Point mutations in a minibinder against SixA

The target was the phosphohistidine phosphatase SixA from Gammaproteobacteria.

Target sequence: MLKTLWIMRHGLAESEFDTDFNRALSAVGKSQAADVAEQLIKTEVELPDNMLVSPFRRTQETAQIVHQSLAIDKPFETEDLLVHFADPHLLGDFLLAAKFEKLIVVSHMPIVARLCQYLSPDCEIYGFQTAQVVKIEFDKNGVGKVNHSYLPRV

Starting binder sequence: RTGAEERGIRILARLLTDWAEYVARQVAKGRLYDETLKDTLFFAQDSYKRAVPELKPILQYAIDVAKAGQEARRRAAAQ

Predicted structure:
Amino acid sequence: MLKTLWIMRHGLAESEFDTDFNRALSAVGKSQAADVAEQLIKTEVELPDNMLVSPFRRTQETAQIVHQSLAIDKPFETEDLLVHFADPHLLGDFLLAAKFEKLIVVSHMPIVARLCQYLSPDCEIYGFQTAQVVKIEFDKNGVGKVNHSYLPRV
Amino acid sequence: RTGAEERGIRILARLLTDWAEYVARQVAKGRLYDETLKDTLFFAQDSYKRAVPELKPILQYAIDVAKAGQEARRRAAAQ
Repeated sequence: MLKTLWIMRHGLAESEFDTDFNRALSAVGKSQAADVAEQLIKTEVELPDNMLVSPFRRTQETAQIVHQSLAIDKPFETEDLLVHFADPHLLGDFLLAAKFEKLIVVSHMPIVARLCQYLSPDCEIYGFQTAQVVKIEFDKNGVGKVNHSYLPRV
Repeated sequence: RTGAEERGIRILARLLTDWAEYVARQVAKGRLYDETLKDTLFFAQDSYKRAVPELKPILQYAIDVAKAGQEARRRAAAQ
């Protein structure tokens, strides 16, 4: 049963690109991801043990930094439900039904905010900054509550 | 085109429209978040190239809203 979900928006991406799918994470975005990962290490009693990531280059590159920083043993996996306009209810139901316990996902606006709103009835998070992580803890009935939010300092 | 594909197009159209309208409301309220405007613009421009005809007007609307927000942001910064 899912106990803790960390929902992360990718770091700041480059403004110049050939395709949006291949738009790279910027130097600032890499620093943001590293900074937020360090905040998780210093603050969280338990860290994620699994990671799912949108297929877009900027989310993949954000995830690589975070995955290495958090020393997650299992390789991260690509999940198509994490793209911008996938169905947030389908995504939320999938995450709750899967056998994850401590999961971090790396995704995009708007779905990160919509997922928070779906999983946590009292959620007041309507937008994410780049590299922001929102932590949701679940009770025994699968009801989520936003517990904390991590913002990049760089 | 199958019935499943038609449902998928309708769902995507709804999600894109709701998002574009959300961004428009934020712009109207003066909430000019740079990263959100950029992500909206770039996603919609790139998606427009590959979109089925039904989605092109919605993607164009998202482009127009994001550009309007960027223009408003430039005017505010110049004051």

All structures and binding effects described here were computed, and would have to be confirmed by experiment.

1. The predicted effect of D46S, made in the starting design, was negative. D46, in the binder's second helix, had no persistent contact with the target, yet the serine mutant could not be placed on SixA with confidence. Serine removed a negative charge and shortened the side chain, but the contacts did not show why this mattered. The starting design remained the current lead.

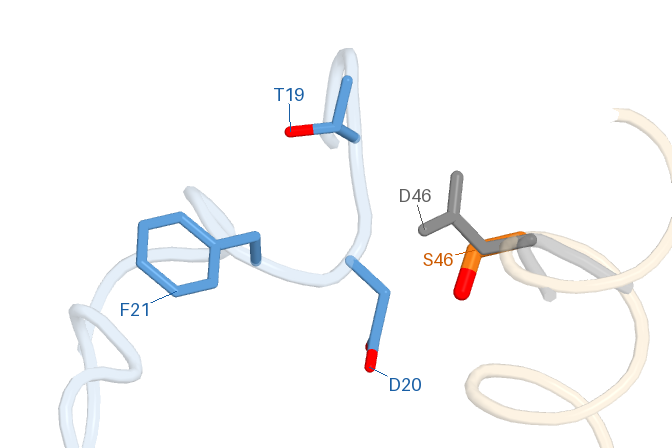
D46S laid onto the earlier design's pose near target T19, D20 and F21, with the old side chain in gray, the new one in orange and target residues in blue. Each close-up shows one of several predicted models, with close polar atoms joined by dashes; the text follows the consensus of the predictions, so the two can differ.

2. D46L was disfavored by the calculation relative to the starting design. Leucine offered a nonpolar side chain of roughly aspartate's shape, and again no reliable binding arrangement emerged. Since neither a small polar residue nor a hydrophobic one could stand in for it, the aspartate may have contributed something that its lack of stable contacts concealed. It was retained.

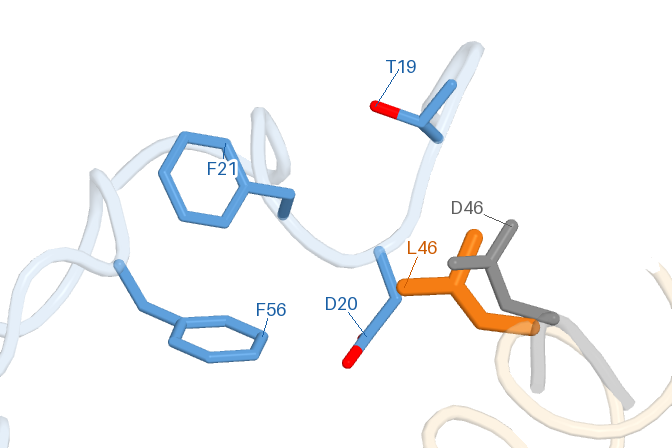
D46L laid onto the earlier design's pose, with target T19, D20, F21 and F56.

3. For T40L, the predicted effect was strongly positive. Neither threonine nor leucine at this second-helix position was in sustained contact with the target, and the differences appeared elsewhere. In the binder's first helix, I11 came to rest against target D87, D18 formed a salt bridge with target R114, and Y22 met target M109, while in the second helix F43 lost contact with target H84. Leucine suits a helix better than β-branched threonine does, so it may have steadied the binder and improved how the first helix was presented. This mutant became the current lead.

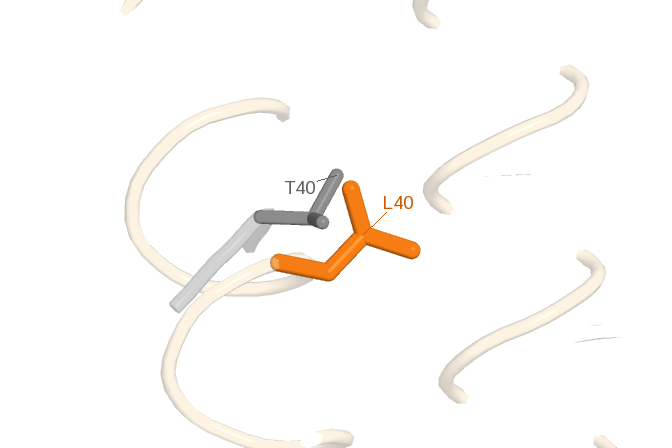
T40L, with no target residue close enough to be drawn.

4. The calculation strongly disfavored E35Y. In the current lead, E35 lay in the loop between the binder's first two helices and touched target L12 and T130. With tyrosine there, the position of the binder became uncertain. A rigid aromatic ring may have been too bulky for this spot, or the acidic group may have been missed in the vicinity of target R9. The mutation was dropped.

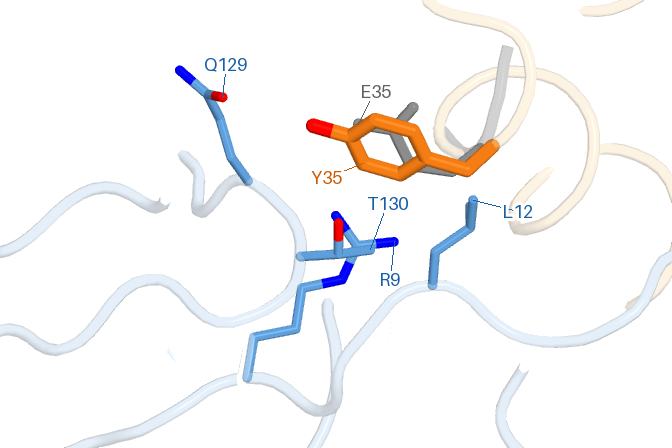
E35Y laid onto the earlier design's pose, with target R9, L12, Q129 and T130.

5. L32F had a positive predicted effect. This residue of the same binder loop made no lasting target contact as either leucine or phenylalanine. The change noted at the interface was that binder D39 no longer lay close to target D20, which relieved a pairing of negative charges. The larger ring may have adjusted the loop and the adjoining helix enough to separate them. The mutant, carrying L32F/T40L, became the current lead.

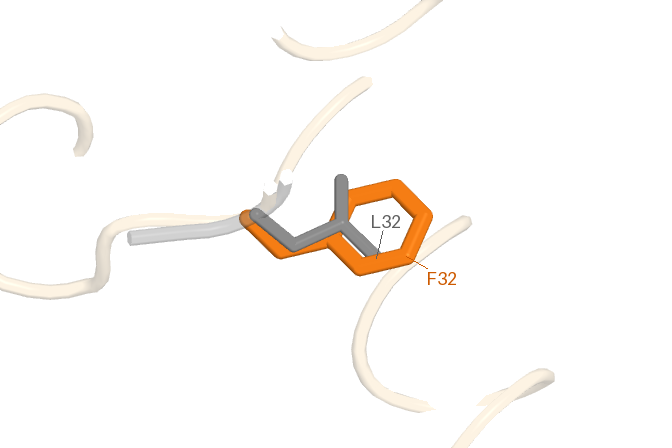
L32F, with no target residue near enough to be shown.

6. A large negative effect was predicted for L16W. Binder L16, in the first helix, lay against target F85, a ring that the binder's L12 also touched. The tryptophan mutant gave no dependable model of the complex. Although the contact could have stayed hydrophobic, the much larger indole probably did not fit among the side chains gathered around F85. Leucine was kept.

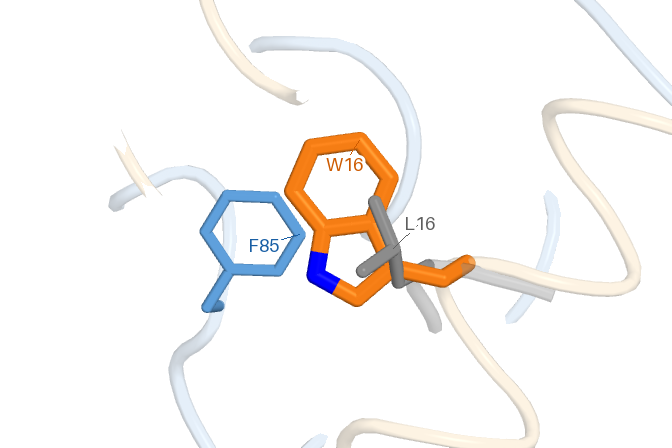
L16W beside target F85.

7. I11V was neither favored nor disfavored to any clear degree. Isoleucine at this position in the binder's first helix touched target D87, and valine did the same. Both are β-branched and aliphatic, and the extra carbon of isoleucine apparently added little. With no predicted gain, the current lead kept I11.

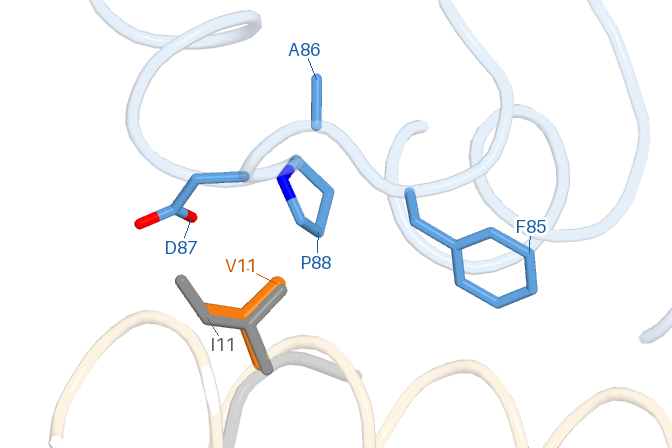
I11V with target F85, A86, D87 and P88.

8. R25F was disfavored by the calculation. R25, in the binder's first helix, only grazed target Y126, and phenylalanine formed no stable contact in its place. Binder T36 gained a hydrogen bond to target R9, but the mutant still fell behind the current lead. Exchanging a charged residue at the rim for a hydrophobic ring with no partner on the target may have been the cost. The mutation was not carried forward.

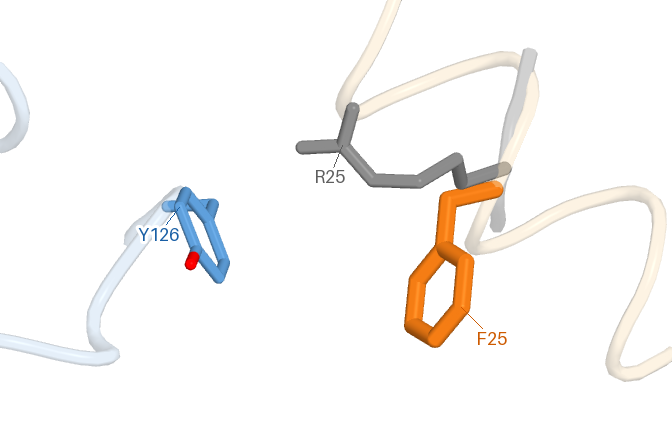
R25F near target Y126.

9. The predicted effect of L59F was essentially neutral. The position lay in the binder's third helix, and neither side chain engaged the target. Elsewhere, binder T36 gained a hydrogen bond to target R9 and binder F43 regained its contact with target H84. These added contacts did not translate into a better prediction overall, and the current lead was unchanged.

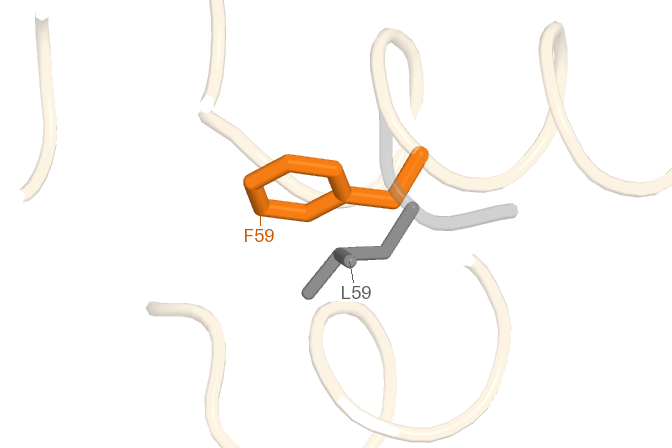
L59F, with no target residue within drawing range.

10. With I11H, the predicted effect was strongly negative. The first-helix isoleucine had touched target D87, and although histidine can in principle hydrogen-bond to an aspartate, the mutant could not be positioned reliably. Set beside the tolerated valine, this suggested that the site accepted a compact aliphatic group more readily than a polar ring. Isoleucine stayed.

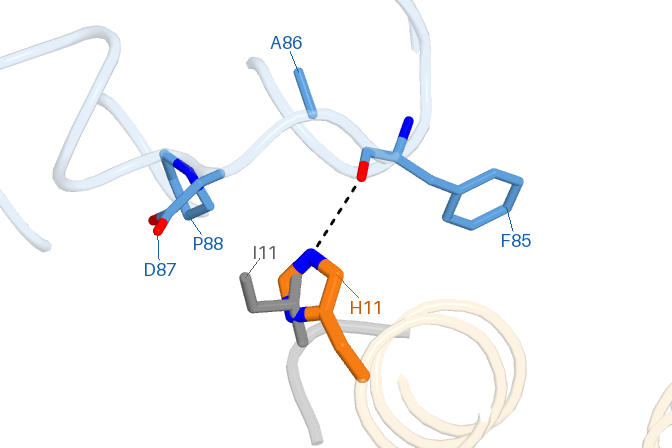
I11H with target F85, A86, D87 and P88.

11. The calculation strongly favored W19M. Tryptophan, in the binder's first helix, had contacted target F85, M109 and P110. Methionine kept F85 and P110, gave up M109 and reached H84, and the binder shifted on the target. Binder Y22 now lay against target P110 and R114, binder L15 moved from target F85 to D87, and binder I11 left D87. Binder R14 also drew away from the like-charged target R114. A slimmer, flexible hydrophobic side chain plausibly allowed the helix to settle where the indole had obstructed it. The mutant, carrying W19M/L32F/T40L, became the current lead.

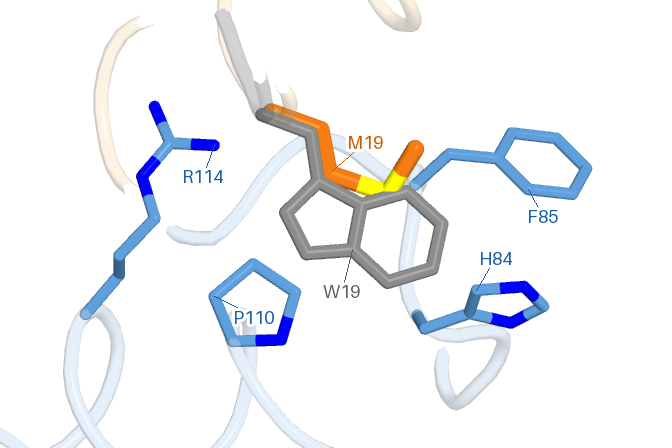
W19M with target H84, F85, P110 and R114, the old binder laid onto the new pose.

12. M19F was heavily disfavored by the calculation. Phenylalanine lost methionine's contact with target H84 and touched F85, M109 and P110, just as tryptophan had. The binder shifted as well: its L15 left target D87 for F85 and P88, and its Y22 left target P110 and R114 for M109. That both aromatic residues gave this pattern suggested that a rigid ring, even a smaller one, kept the helix from the position available with methionine. M19 was retained.

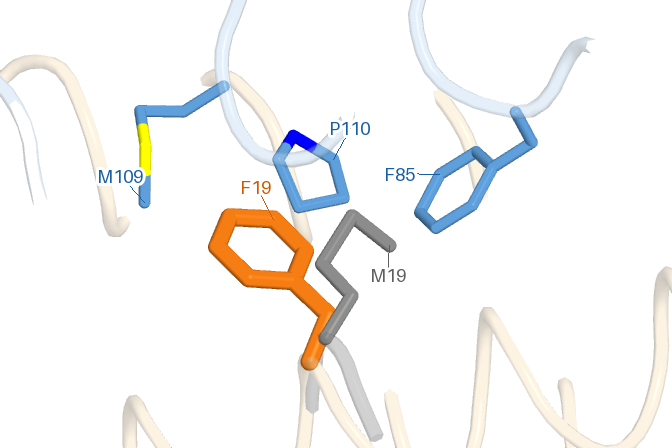
M19F with target F85, M109 and P110, the old binder laid onto the new pose.

13. The predicted effect of F42P was sharply negative. F42, in the binder's second helix, had rested against target S15, F17 and R23. Proline maintained none of these contacts, and the binder adopted a different orientation. The mutation removed a broad aromatic surface and introduced a residue that cannot donate a helical backbone hydrogen bond, and either change could have been responsible. It was discarded.

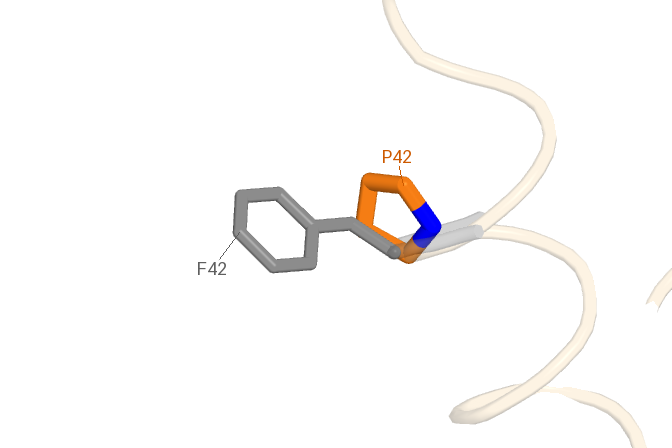
F42P, with the old binder laid onto the new pose and no target residue close enough to be drawn.

14. D46E produced a large negative predicted effect. Unlike in the starting design, binder D46 in the current lead touched target T19 and D20 and formed a hydrogen bond to the D20 backbone. Glutamate held none of these. The binder shifted, and its L15, M19 and Y22 parted from target D87, H84 and P110, respectively. Because the charge was preserved, the result pointed to side-chain length. Together with the serine and leucine mutants, it suggested that this target loop required a carboxylate at aspartate's reach. D46 was kept.

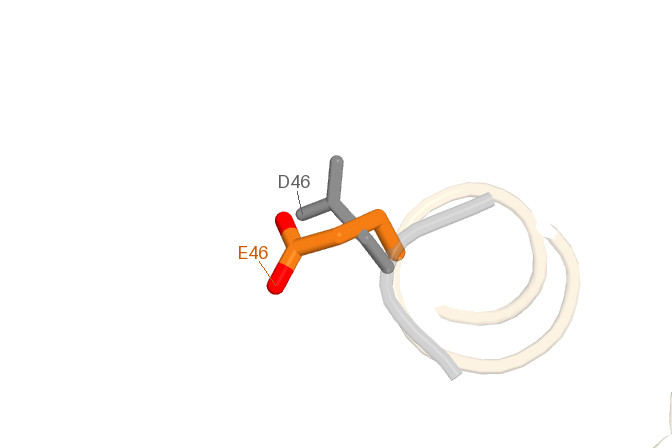
D46E, with the old binder laid onto the new pose and no target residue near enough to be shown.

15. Y22R was strongly disfavored by the calculation. Tyrosine in the binder's first helix had lain against target P110 and R114 while forming hydrogen bonds to target Q117 and the backbone of Y126. With arginine, no trustworthy arrangement was found. Arginine probably could not reproduce this combination of a flat ring and a well-placed hydroxyl, and it would have brought a positive charge close to target R114. The current lead stood.

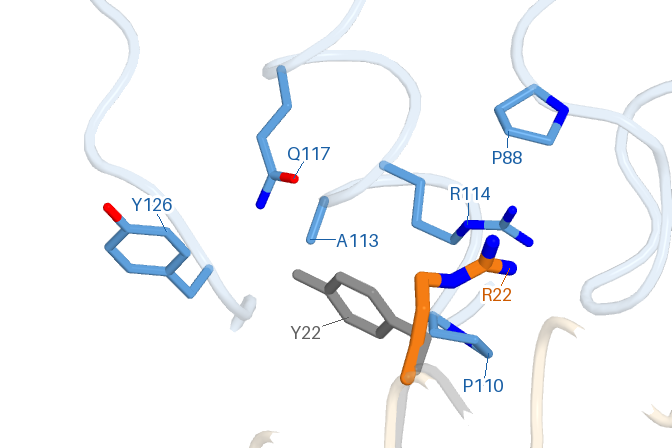
Y22R laid onto the earlier design's pose, with target P88, P110, A113, R114, Q117 and Y126.

16. For K38Q, the predicted effect was markedly negative. Lysine and glutamine at this position in the binder's second helix both merely brushed target S15, so the local contact did not explain the result. The binder nevertheless shifted. Its I11, R14 and L15 gained contacts with target D87, R114 and F85, respectively, while the contacts of its L15 with target D87, M19 with H84 and Y22 with P110 disappeared. This partly reversed the rearrangement that had accompanied W19M. Lysine was retained.

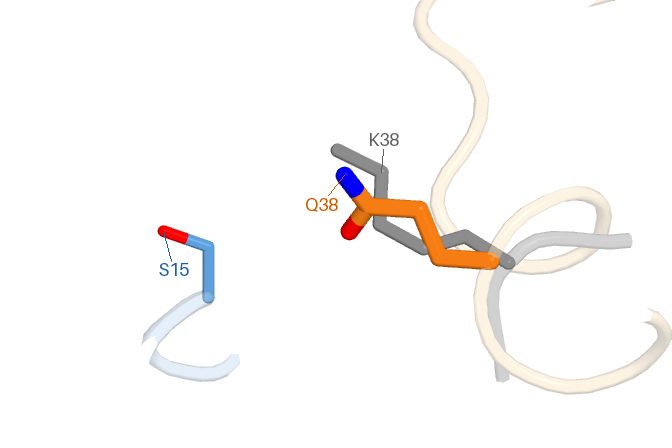
K38Q near target S15.

17. The calculation weighed heavily against R31K. Arginine in the binder's loop had lain against target Y126, whereas lysine, despite having the same charge, made no lasting contact. The binder shifted, its L15 exchanged target D87 for F85, P88 and R114, and its M19 and Y22 again lost target H84 and P110. The flat guanidinium group may have suited the tyrosine ring in a way that lysine's small amino group could not. The mutation was not adopted.

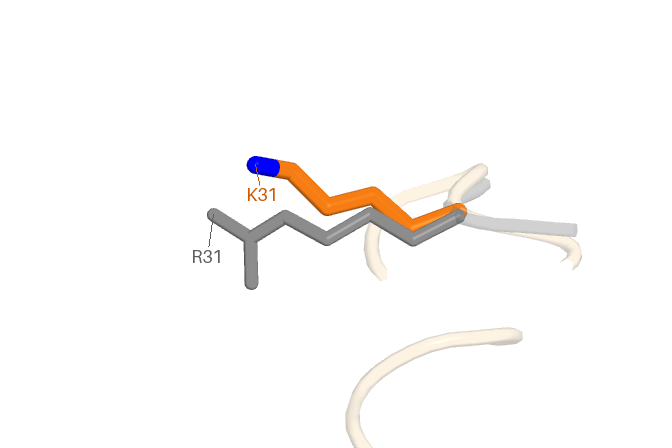
R31K, with the old binder laid onto the new pose and no target residue within drawing range.

The best design overall carried W19M/L32F/T40L. It was strongly favored over the starting design by the calculation, and its interface was predicted with confidence.

Final binder sequence: RTGAEERGIRILARLLTDMAEYVARQVAKGRFYDETLKDLLFFAQDSYKRAVPELKPILQYAIDVAKAGQEARRRAAAQ

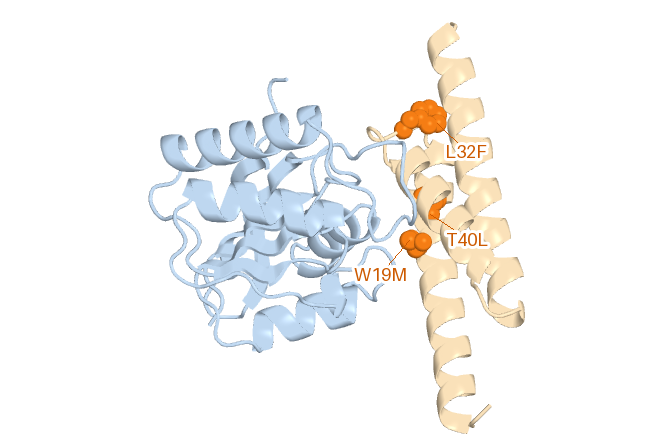
The final complex, with the target in pale blue, the binder in pale orange and the side chains that differ from the start as orange spheres.

The predictions favored a binder that surrounded target F85 with well-fitted hydrophobic side chains, supplied here by L12, L16, M19 and F43. Flexible methionine was preferred to an aromatic ring at binder position 19, and leucine to tryptophan at 16. Binder Y22 combined ring contacts at target P110 and R114 with hydrogen bonds to Q117 and the Y126 backbone, and binder R31 was preferred to lysine against target Y126.

The other side of the modelled interface was more polar. Binder D39 formed salt bridges with target R9 and R23, and binder D34 and T36 formed hydrogen bonds to R9, although none of these three binder residues was mutated. The predictions favored glutamate at binder position 35 beside target L12 and T130, phenylalanine at 42 against target F17 and R23, and specifically aspartate at 46 against target T19 and D20. Away from direct contact, they favored binder F32 and L40.

The changes to avoid, according to the calculations, were new rings at binder positions 11, 16, 19, 25 and 35, proline in the second helix at 42, arginine at 22 near target R114, and loss of the lysine at 38. Preserving charge was not sufficient at binder positions 31 and 46, where the predictions appeared to favor the exact shape and reach of arginine and aspartate.